Q: What surface of the target, a KOW domain-containing protein from Arthropoda, does this antibody Fv cover?

A: A patch of strands and loops where acidic, basic and hydrophobic side chains lie close together. The structures and binding outcomes here are all computed, not measured.

Q: The target sequence is: MKRNPLVTSSRRKNRKRHFSAPSHIRRRLMSAPLSKELRQKYNVKTMPVRKDDEVQVVRGHYKGQAVGKVIQVYRKKFIIYIERIQREKANGASVYVGIHPSKVCTIHLI

The starting Fv, numbered sequentially along each chain, is: VH: DVQLQESGPGLVKPSQSLSLTCSVTGYSKTSSYNDSWIRQFPGNKLEWMGYIYSSGYTNFNPSLKSRFSITRDTSKNQFFLKLNSVTTEDTATYYCTRGEGSSTELLFWGQGTSVTVSS VL: DIQLTQTTSSLSASLGDRVTISCRASQDVNNYLNWYQQKPDGTVKLLIYYASKLASGVPSRFTASGSGRDYSLAISNLEQEDIATYFCQQGWSNPWTFGGGTKLEIK

The two are predicted to dock like this:
């Protein structure tokens, strides 16, 4: 017998709330700052990240790498994959590292 | 393929500004590229001075601080070096280069132009 | 800034030899390391990019390897046209930097 009724119903409710977030909220969370030149050109500070945009990682473990092309945008997971941003698994295979858009700066818009 | 050619004065007096032009011809396979200025000092040391992206984004070697800028004229397919307040230490051969997209290798090089800073 | 050291500044070898040129970085450059050939007339050509990938039009007798801080360029079956100075360059961190060069002469 469960003594806390919120535990059972809150598991199902928590999953539903998480996966049912409105699409306009998810798009805002997938935005990255623009470079100074792009901000001046388009008169906005941020833009949603799209495939084939070119970005620089400005925060986190992979900070300071060269500019890379966005290979994929995973809105469900709030991450992007960036060309040449990979790690090596124990078996020698390379896998892309998921990067949150807040950690990059967009240098070139497709 | 892409061809690059440097042009500009071969002699500049100290304290003046150095201005160079890189003219780009030929067909590029990508719409995204990066254009750099590289210089080679007497004694063969190479220095990357900075780049300008196809988007207009620029990044310069901190050693040049505010003396150095890159500009461009996309209608003429040219980009420009400006280096202010030159000294004899700025005497070098200057190269322009183009890389593709976000790549870090300097794929296409100009022939180089010799610049002497002297009274 | 990341320093690249090519400890051998000059190298002399015979036609048909195999030579190896080393480049050591002051910190990891994670395979963002490129190799260039500068001919005596000053013209420069990309040979190798991303540590080991052969640029278009470069003969297969040029090979390269390395990881982390330590990289090398190998030239097999040396030919007269290989007389040049060879430079490594890192593209991991701005400013991009070059090694001091290794001049190759044929006996």

The first candidate is heavy-chain S32D+S102G. In CDR-H1, S32 hydrogen-bonds to target E54 and rests against H108. In CDR-H3, S102 lies against target E54, V67 and G68 and hydrogen-bonds to E83 and R84. Does this weaken or strengthen the association?

A: It is predicted to weaken it greatly, and no reliable pose emerges. Aspartate may repel target E54, while glycine removes a hydrogen-bonding hydroxyl.

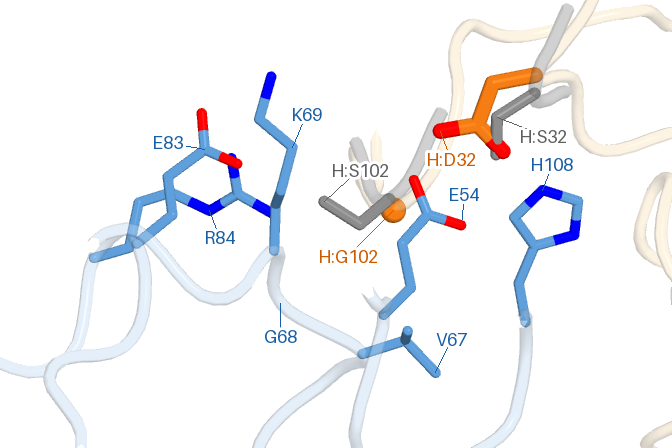
Heavy-chain S32D+S102G overlaid on the template's pose near target E54, E83, R84 and H108, with old side chains gray, new ones orange and target residues blue. Throughout, dashed lines are the polar contacts of just the one model drawn; the text goes by what most predictions agree on, which may be fewer bonds.

Q: Light-chain Y32, in CDR-L1, leans on target R84 and hydrogen-bonds to its backbone. Would you expect heavy-chain S32D + light-chain Y32N to destabilise the complex?

A: Yes, severely: the prediction finds no convincing arrangement. The recurring aspartate makes charge repulsion plausible, though losing the tyrosine ring may also matter.

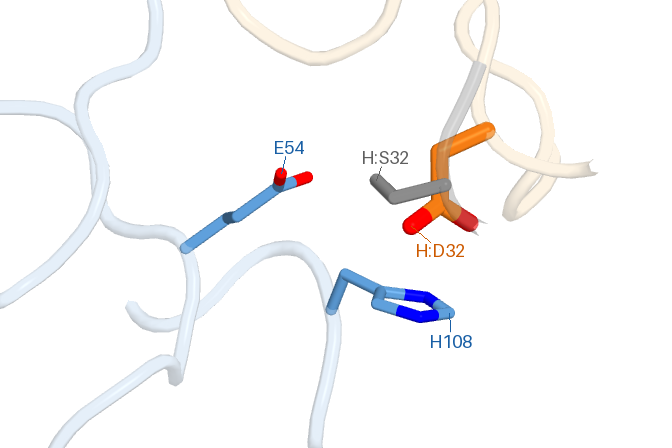
Heavy-chain S32D with target E54 and H108.

Q: In CDR-H2, heavy-chain Y51 grazes target V67, and Y53 sits against V67 and I107. Would heavy-chain Y51F+Y53F+S102E hurt the binder's grip?

A: Yes, predicted binding falls sharply, leaving the pose uncertain. Both rings lose their hydroxyls, and glutamate probably fits poorly between the target's acidic E54 and E83.

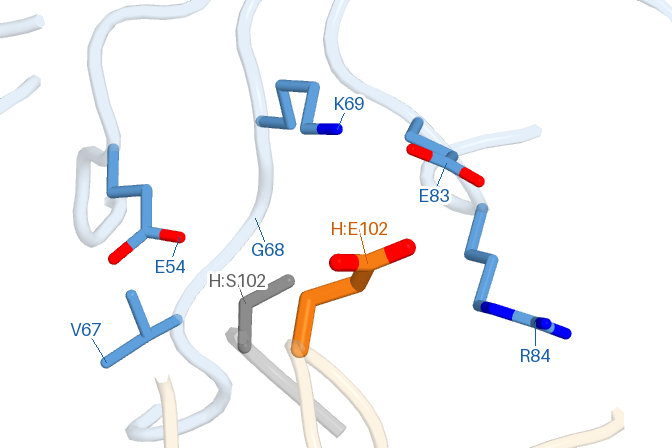
Heavy-chain S102E among target E54, V67, G68, E83 and R84.

Q: Heavy-chain T58 only brushes target E37. State whether heavy-chain S32Q+T58G is favourable or unfavourable for binding.

A: Strongly unfavourable in the prediction, with no dependable pose. Glutamine may be too long for the serine's place beside target E54, or glycine may loosen CDR-H2.

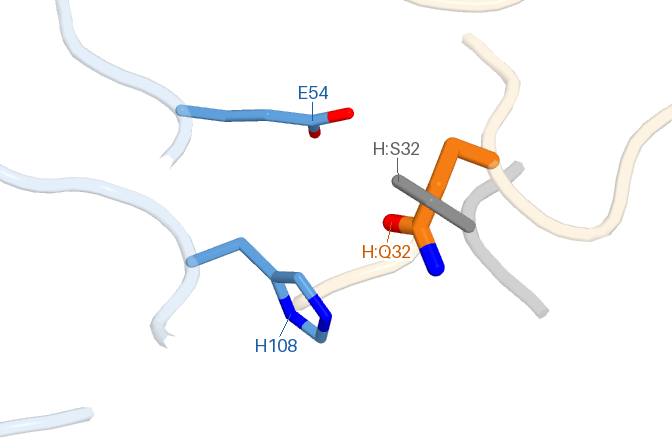
Heavy-chain S32Q beside target E54 and H108.

Q: Heavy-chain N34, unlike S32 and Y53, makes no lasting target contact. What consequence does heavy-chain S32G+N34Q+Y53L have?

A: Predicted binding becomes much weaker, and the binder has no clear placement. Leucine may not replace a flat ring against target V67 and I107, but the three mutations cannot be separated.

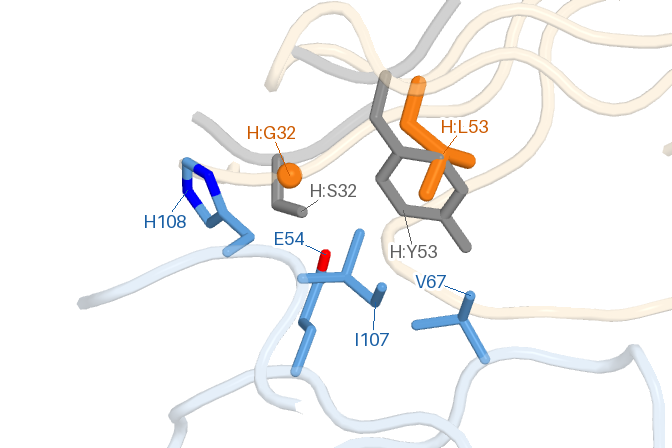
Heavy-chain Y53L and S32G near target E54, V67, I107 and H108.

Q: Heavy-chain G101 and light-chain G91 just reach target E54 and A66, respectively. Does heavy-chain G101N + light-chain G91Y leave the target bound more firmly than the template does?

A: No, far less firmly by prediction, without a trustworthy pose. Such faint contacts explain little; perhaps these loops need glycine's smallness or flexibility.

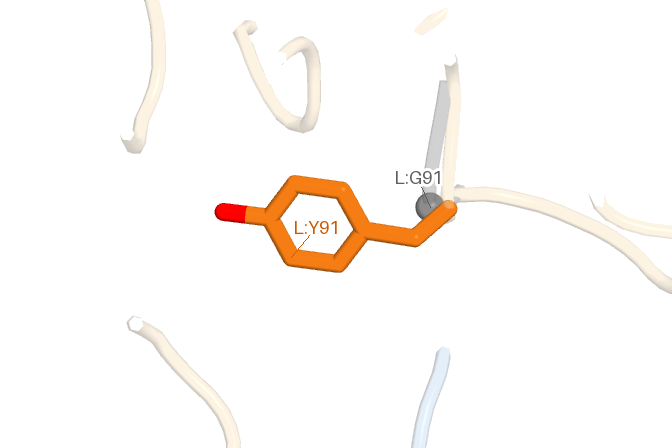
Light-chain G91Y overlaid on the template's pose, with no target residue near enough to draw.

Q: Heavy-chain N59 has no steady target contact, while S32 meets target E54 and H108. Does heavy-chain S32G+N59Y weaken or strengthen the association?

A: It does neither in the prediction, so the template stays. The pose shifts, with the glycine skimming target H108 and the tyrosine skimming G64. Heavy-chain S55 and Y57 lose their hydrogen bonds to the target, but S31 gains one to H108, which may help compensate.

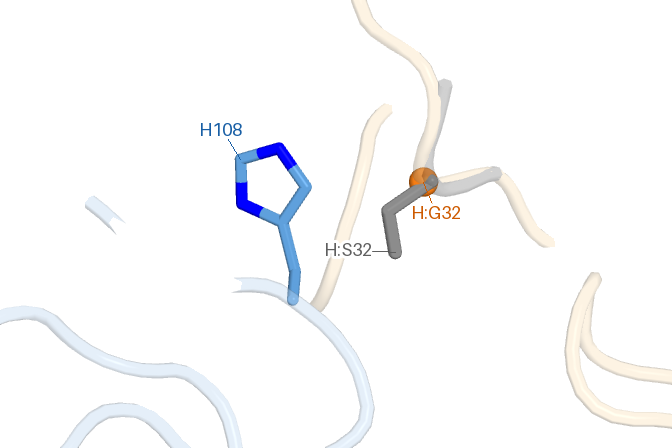
Heavy-chain S32G near target H108, with the old binder overlaid on the new pose.

Q: Light-chain N94, in CDR-L3, makes no consistent target contact. Would you expect heavy-chain S32N + light-chain N94L to destabilise the complex?

A: No, it is predicted to be stabilised, and this becomes the template. Heavy-chain N32 hydrogen-bonds to both target E54 and H108, and light-chain L94 settles against A66. A short neutral amide and added hydrophobic contact plausibly outweigh the hydrogen bonds lost to target E83 and R84.

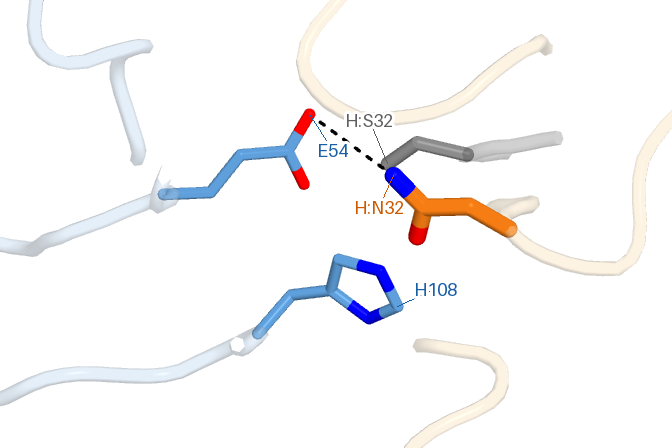
Heavy-chain S32N with target E54 and H108.

Q: Heavy-chain Y57 hydrogen-bonds to target Q56 and touches V67 and I107. Light-chain D28 sits near the like-charged target E88. Would heavy-chain Y57F + light-chain D28R hurt the grip?

A: No, the predicted grip improves, and both mutations enter the template. Phenylalanine keeps the packing without the hydrogen bond, while arginine forms a salt bridge with target E88. Turning repulsion into attraction is a likely contributor.

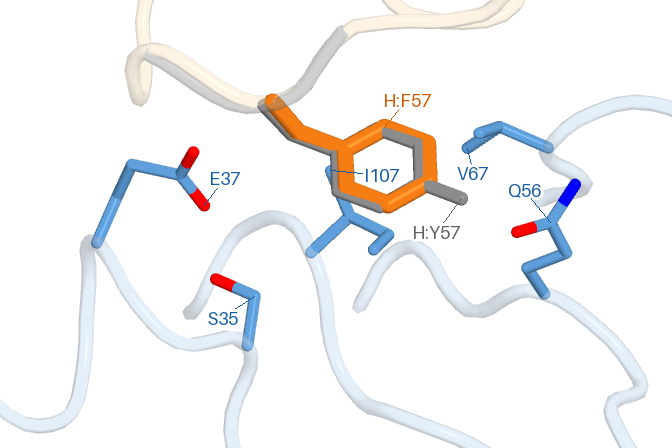
Heavy-chain Y57F near target Q56, V67 and I107.

Q: Heavy-chain Y53 now also hydrogen-bonds to target E54, which G101 grazes, and light-chain L94 contacts target A66. Is heavy-chain Y53P+G101I + light-chain L94Y favourable or unfavourable?

A: Very unfavourable, as modelled, and no credible pose remains. Proline removes the ring and hydroxyl and may distort CDR-H2, while the two bulkier replacements may crowd the interface.

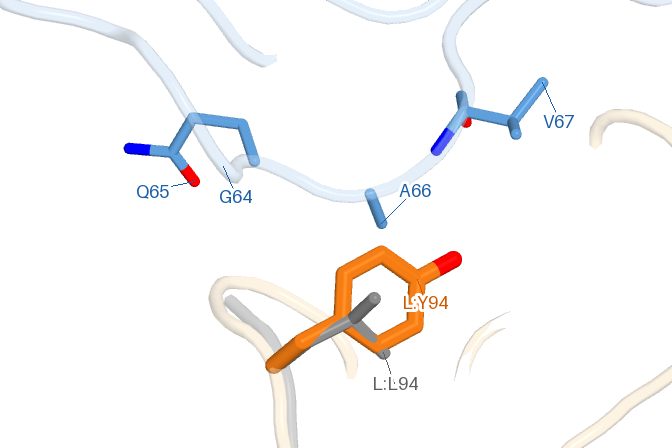
Light-chain L94Y overlaid on the template's pose near target G64, Q65, A66 and V67.

Q: Heavy-chain F57 lies against target Q56, V67 and I107. What consequence does heavy-chain Y53L+F57Y + light-chain L94N have?

A: Predicted binding becomes weaker. The restored tyrosine hydrogen-bonds to target Q56, but heavy-chain L53 loses the bond to E54 and hardly reaches I107, and light-chain N94 only brushes A66. Thinner packing probably contributes.

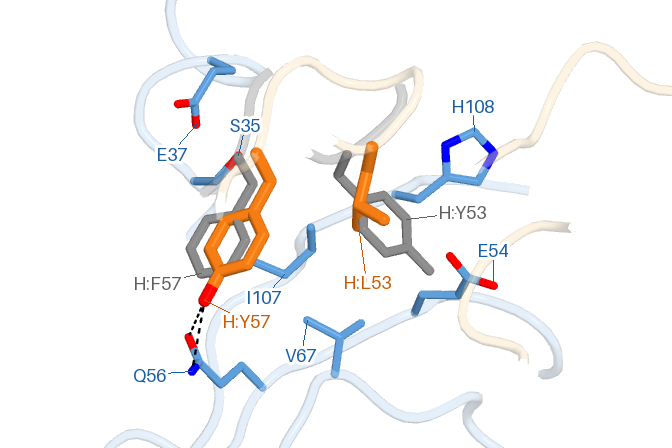
Heavy-chain F57Y and Y53L near target E54, Q56, V67 and I107.

Q: Heavy-chain E100 has no steady target contact, and light-chain W96 grazes target A66. Does heavy-chain F57V+E100K + light-chain W96F hold the target more firmly than the template does?

A: Yes, more firmly in the prediction, making it the new template. The contacts don't explain why: valine packs only against target I107, lysine finds no regular partner, and phenylalanine still grazes A66. Lysine might suit the target's acidic residues from a distance.

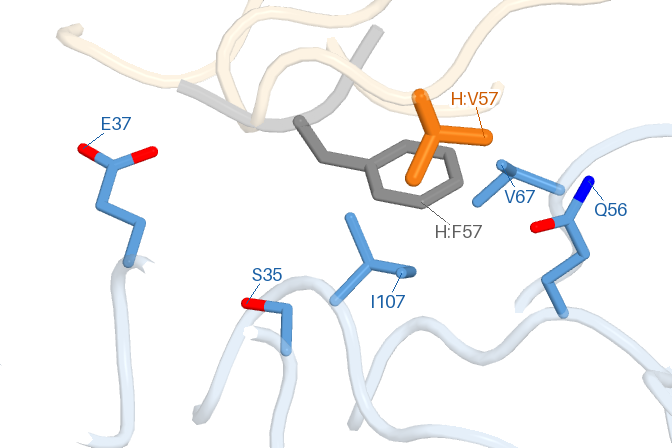
Heavy-chain F57V near target Q56, V67 and I107.

Q: Heavy-chain V57 touches target I107, and light-chain R28 now only skims target E88, G92 and S94. Does heavy-chain V57F + light-chain R28D weaken or strengthen the association?

A: It is predicted to weaken it. Phenylalanine regains target Q56 and V67, while aspartate makes no lasting contact. More packing does not ensure improvement, and the charge reversal may be the cost.

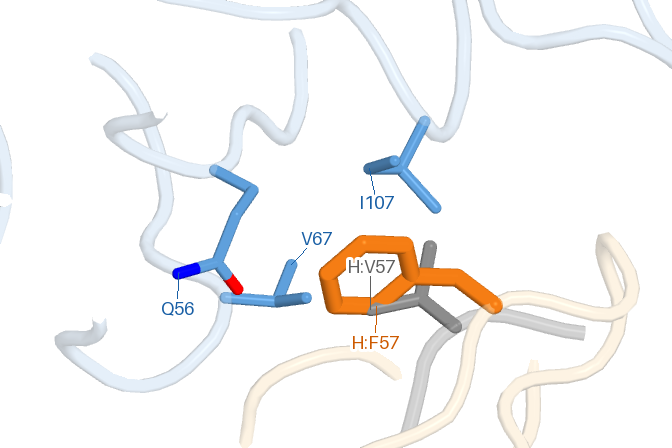
Heavy-chain V57F with target Q56, V67 and I107.

Q: Light-chain Y32 now hydrogen-bonds to target E83 and leans on R84, while heavy-chain Y53 still spans target E54, V67 and I107. Would you expect heavy-chain Y53K + light-chain Y32F to destabilise the complex?

A: Yes, markedly, with no well-defined pose predicted. Both hydroxyls disappear, and lysine probably covers the hydrophobic pair poorly.

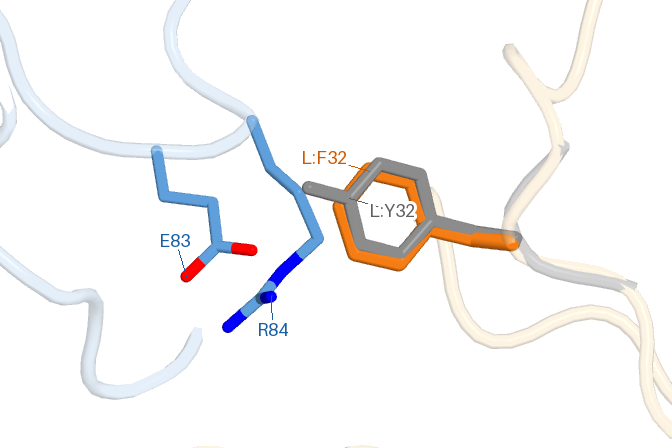
Light-chain Y32F overlaid on the template's pose beside target E83 and R84.

Q: With those template contacts in place, would heavy-chain V57F + light-chain R28D+Y32V hurt the grip?

A: No, predicted binding holds about steady, and the template stays. In a shifted pose, phenylalanine meets target Q56 and I107, aspartate has no steady partner, and valine keeps R84 but loses E83. Since V57F and R28D fare worse without it, Y32V appears to compensate here, perhaps through the shift, which trades some hydrogen bonds for others.

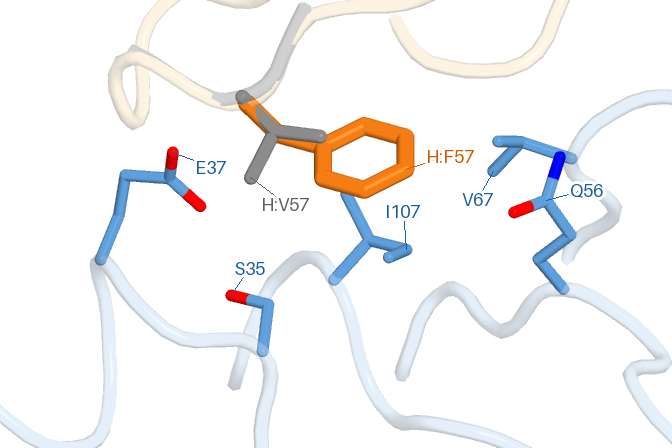
Heavy-chain V57F near target Q56, V67 and I107, with the old binder overlaid on the new pose.

Q: Which design is best overall?

A: The one carrying heavy-chain S32N+Y57V+E100K + light-chain D28R+N94L+W96F. Its predicted binding is far better than the starting design's, with moderate confidence in the interface.

Its sequence is: VH: DVQLQESGPGLVKPSQSLSLTCSVTGYSKTSNYNDSWIRQFPGNKLEWMGYIYSSGVTNFNPSLKSRFSITRDTSKNQFFLKLNSVTTEDTATYYCTRGKGSSTELLFWGQGTSVTVSS VL: DIQLTQTTSSLSASLGDRVTISCRASQRVNNYLNWYQQKPDGTVKLLIYYASKLASGVPSRFTASGSGRDYSLAISNLEQEDIATYFCQQGWSLPFTFGGGTKLEIK

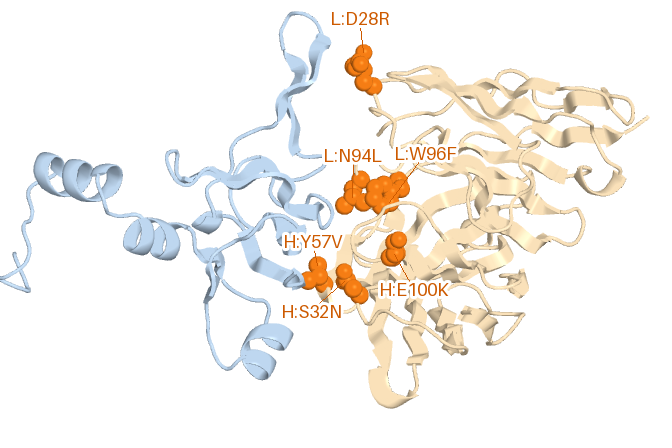
The final complex, with the target pale blue, the binder pale orange and side chains that differ from the start as orange spheres.

Q: What does this target want from a binder?

A: The predictions favour neutral hydrogen-bond donors around target E54: heavy-chain N32, Y53 and S102. Heavy-chain Y53 also covers target V67 and I107, and every candidate replacing it fares worse, though always alongside other mutations.

They also favour hydrophobic contact from heavy-chain V57 on target I107 and from light-chain L94 and heavy-chain Y51 on A66, with arginine preferred to aspartate at light-chain 28, near target E88. Light-chain Y32 and W92 lie against target R84, although valine can stand in for that tyrosine in a shifted pose.

They argue against acidic side chains at heavy-chain 32 and 102, and against enlarging heavy-chain G101 or light-chain G91. Because mutations come in groups, these preferences remain inferences.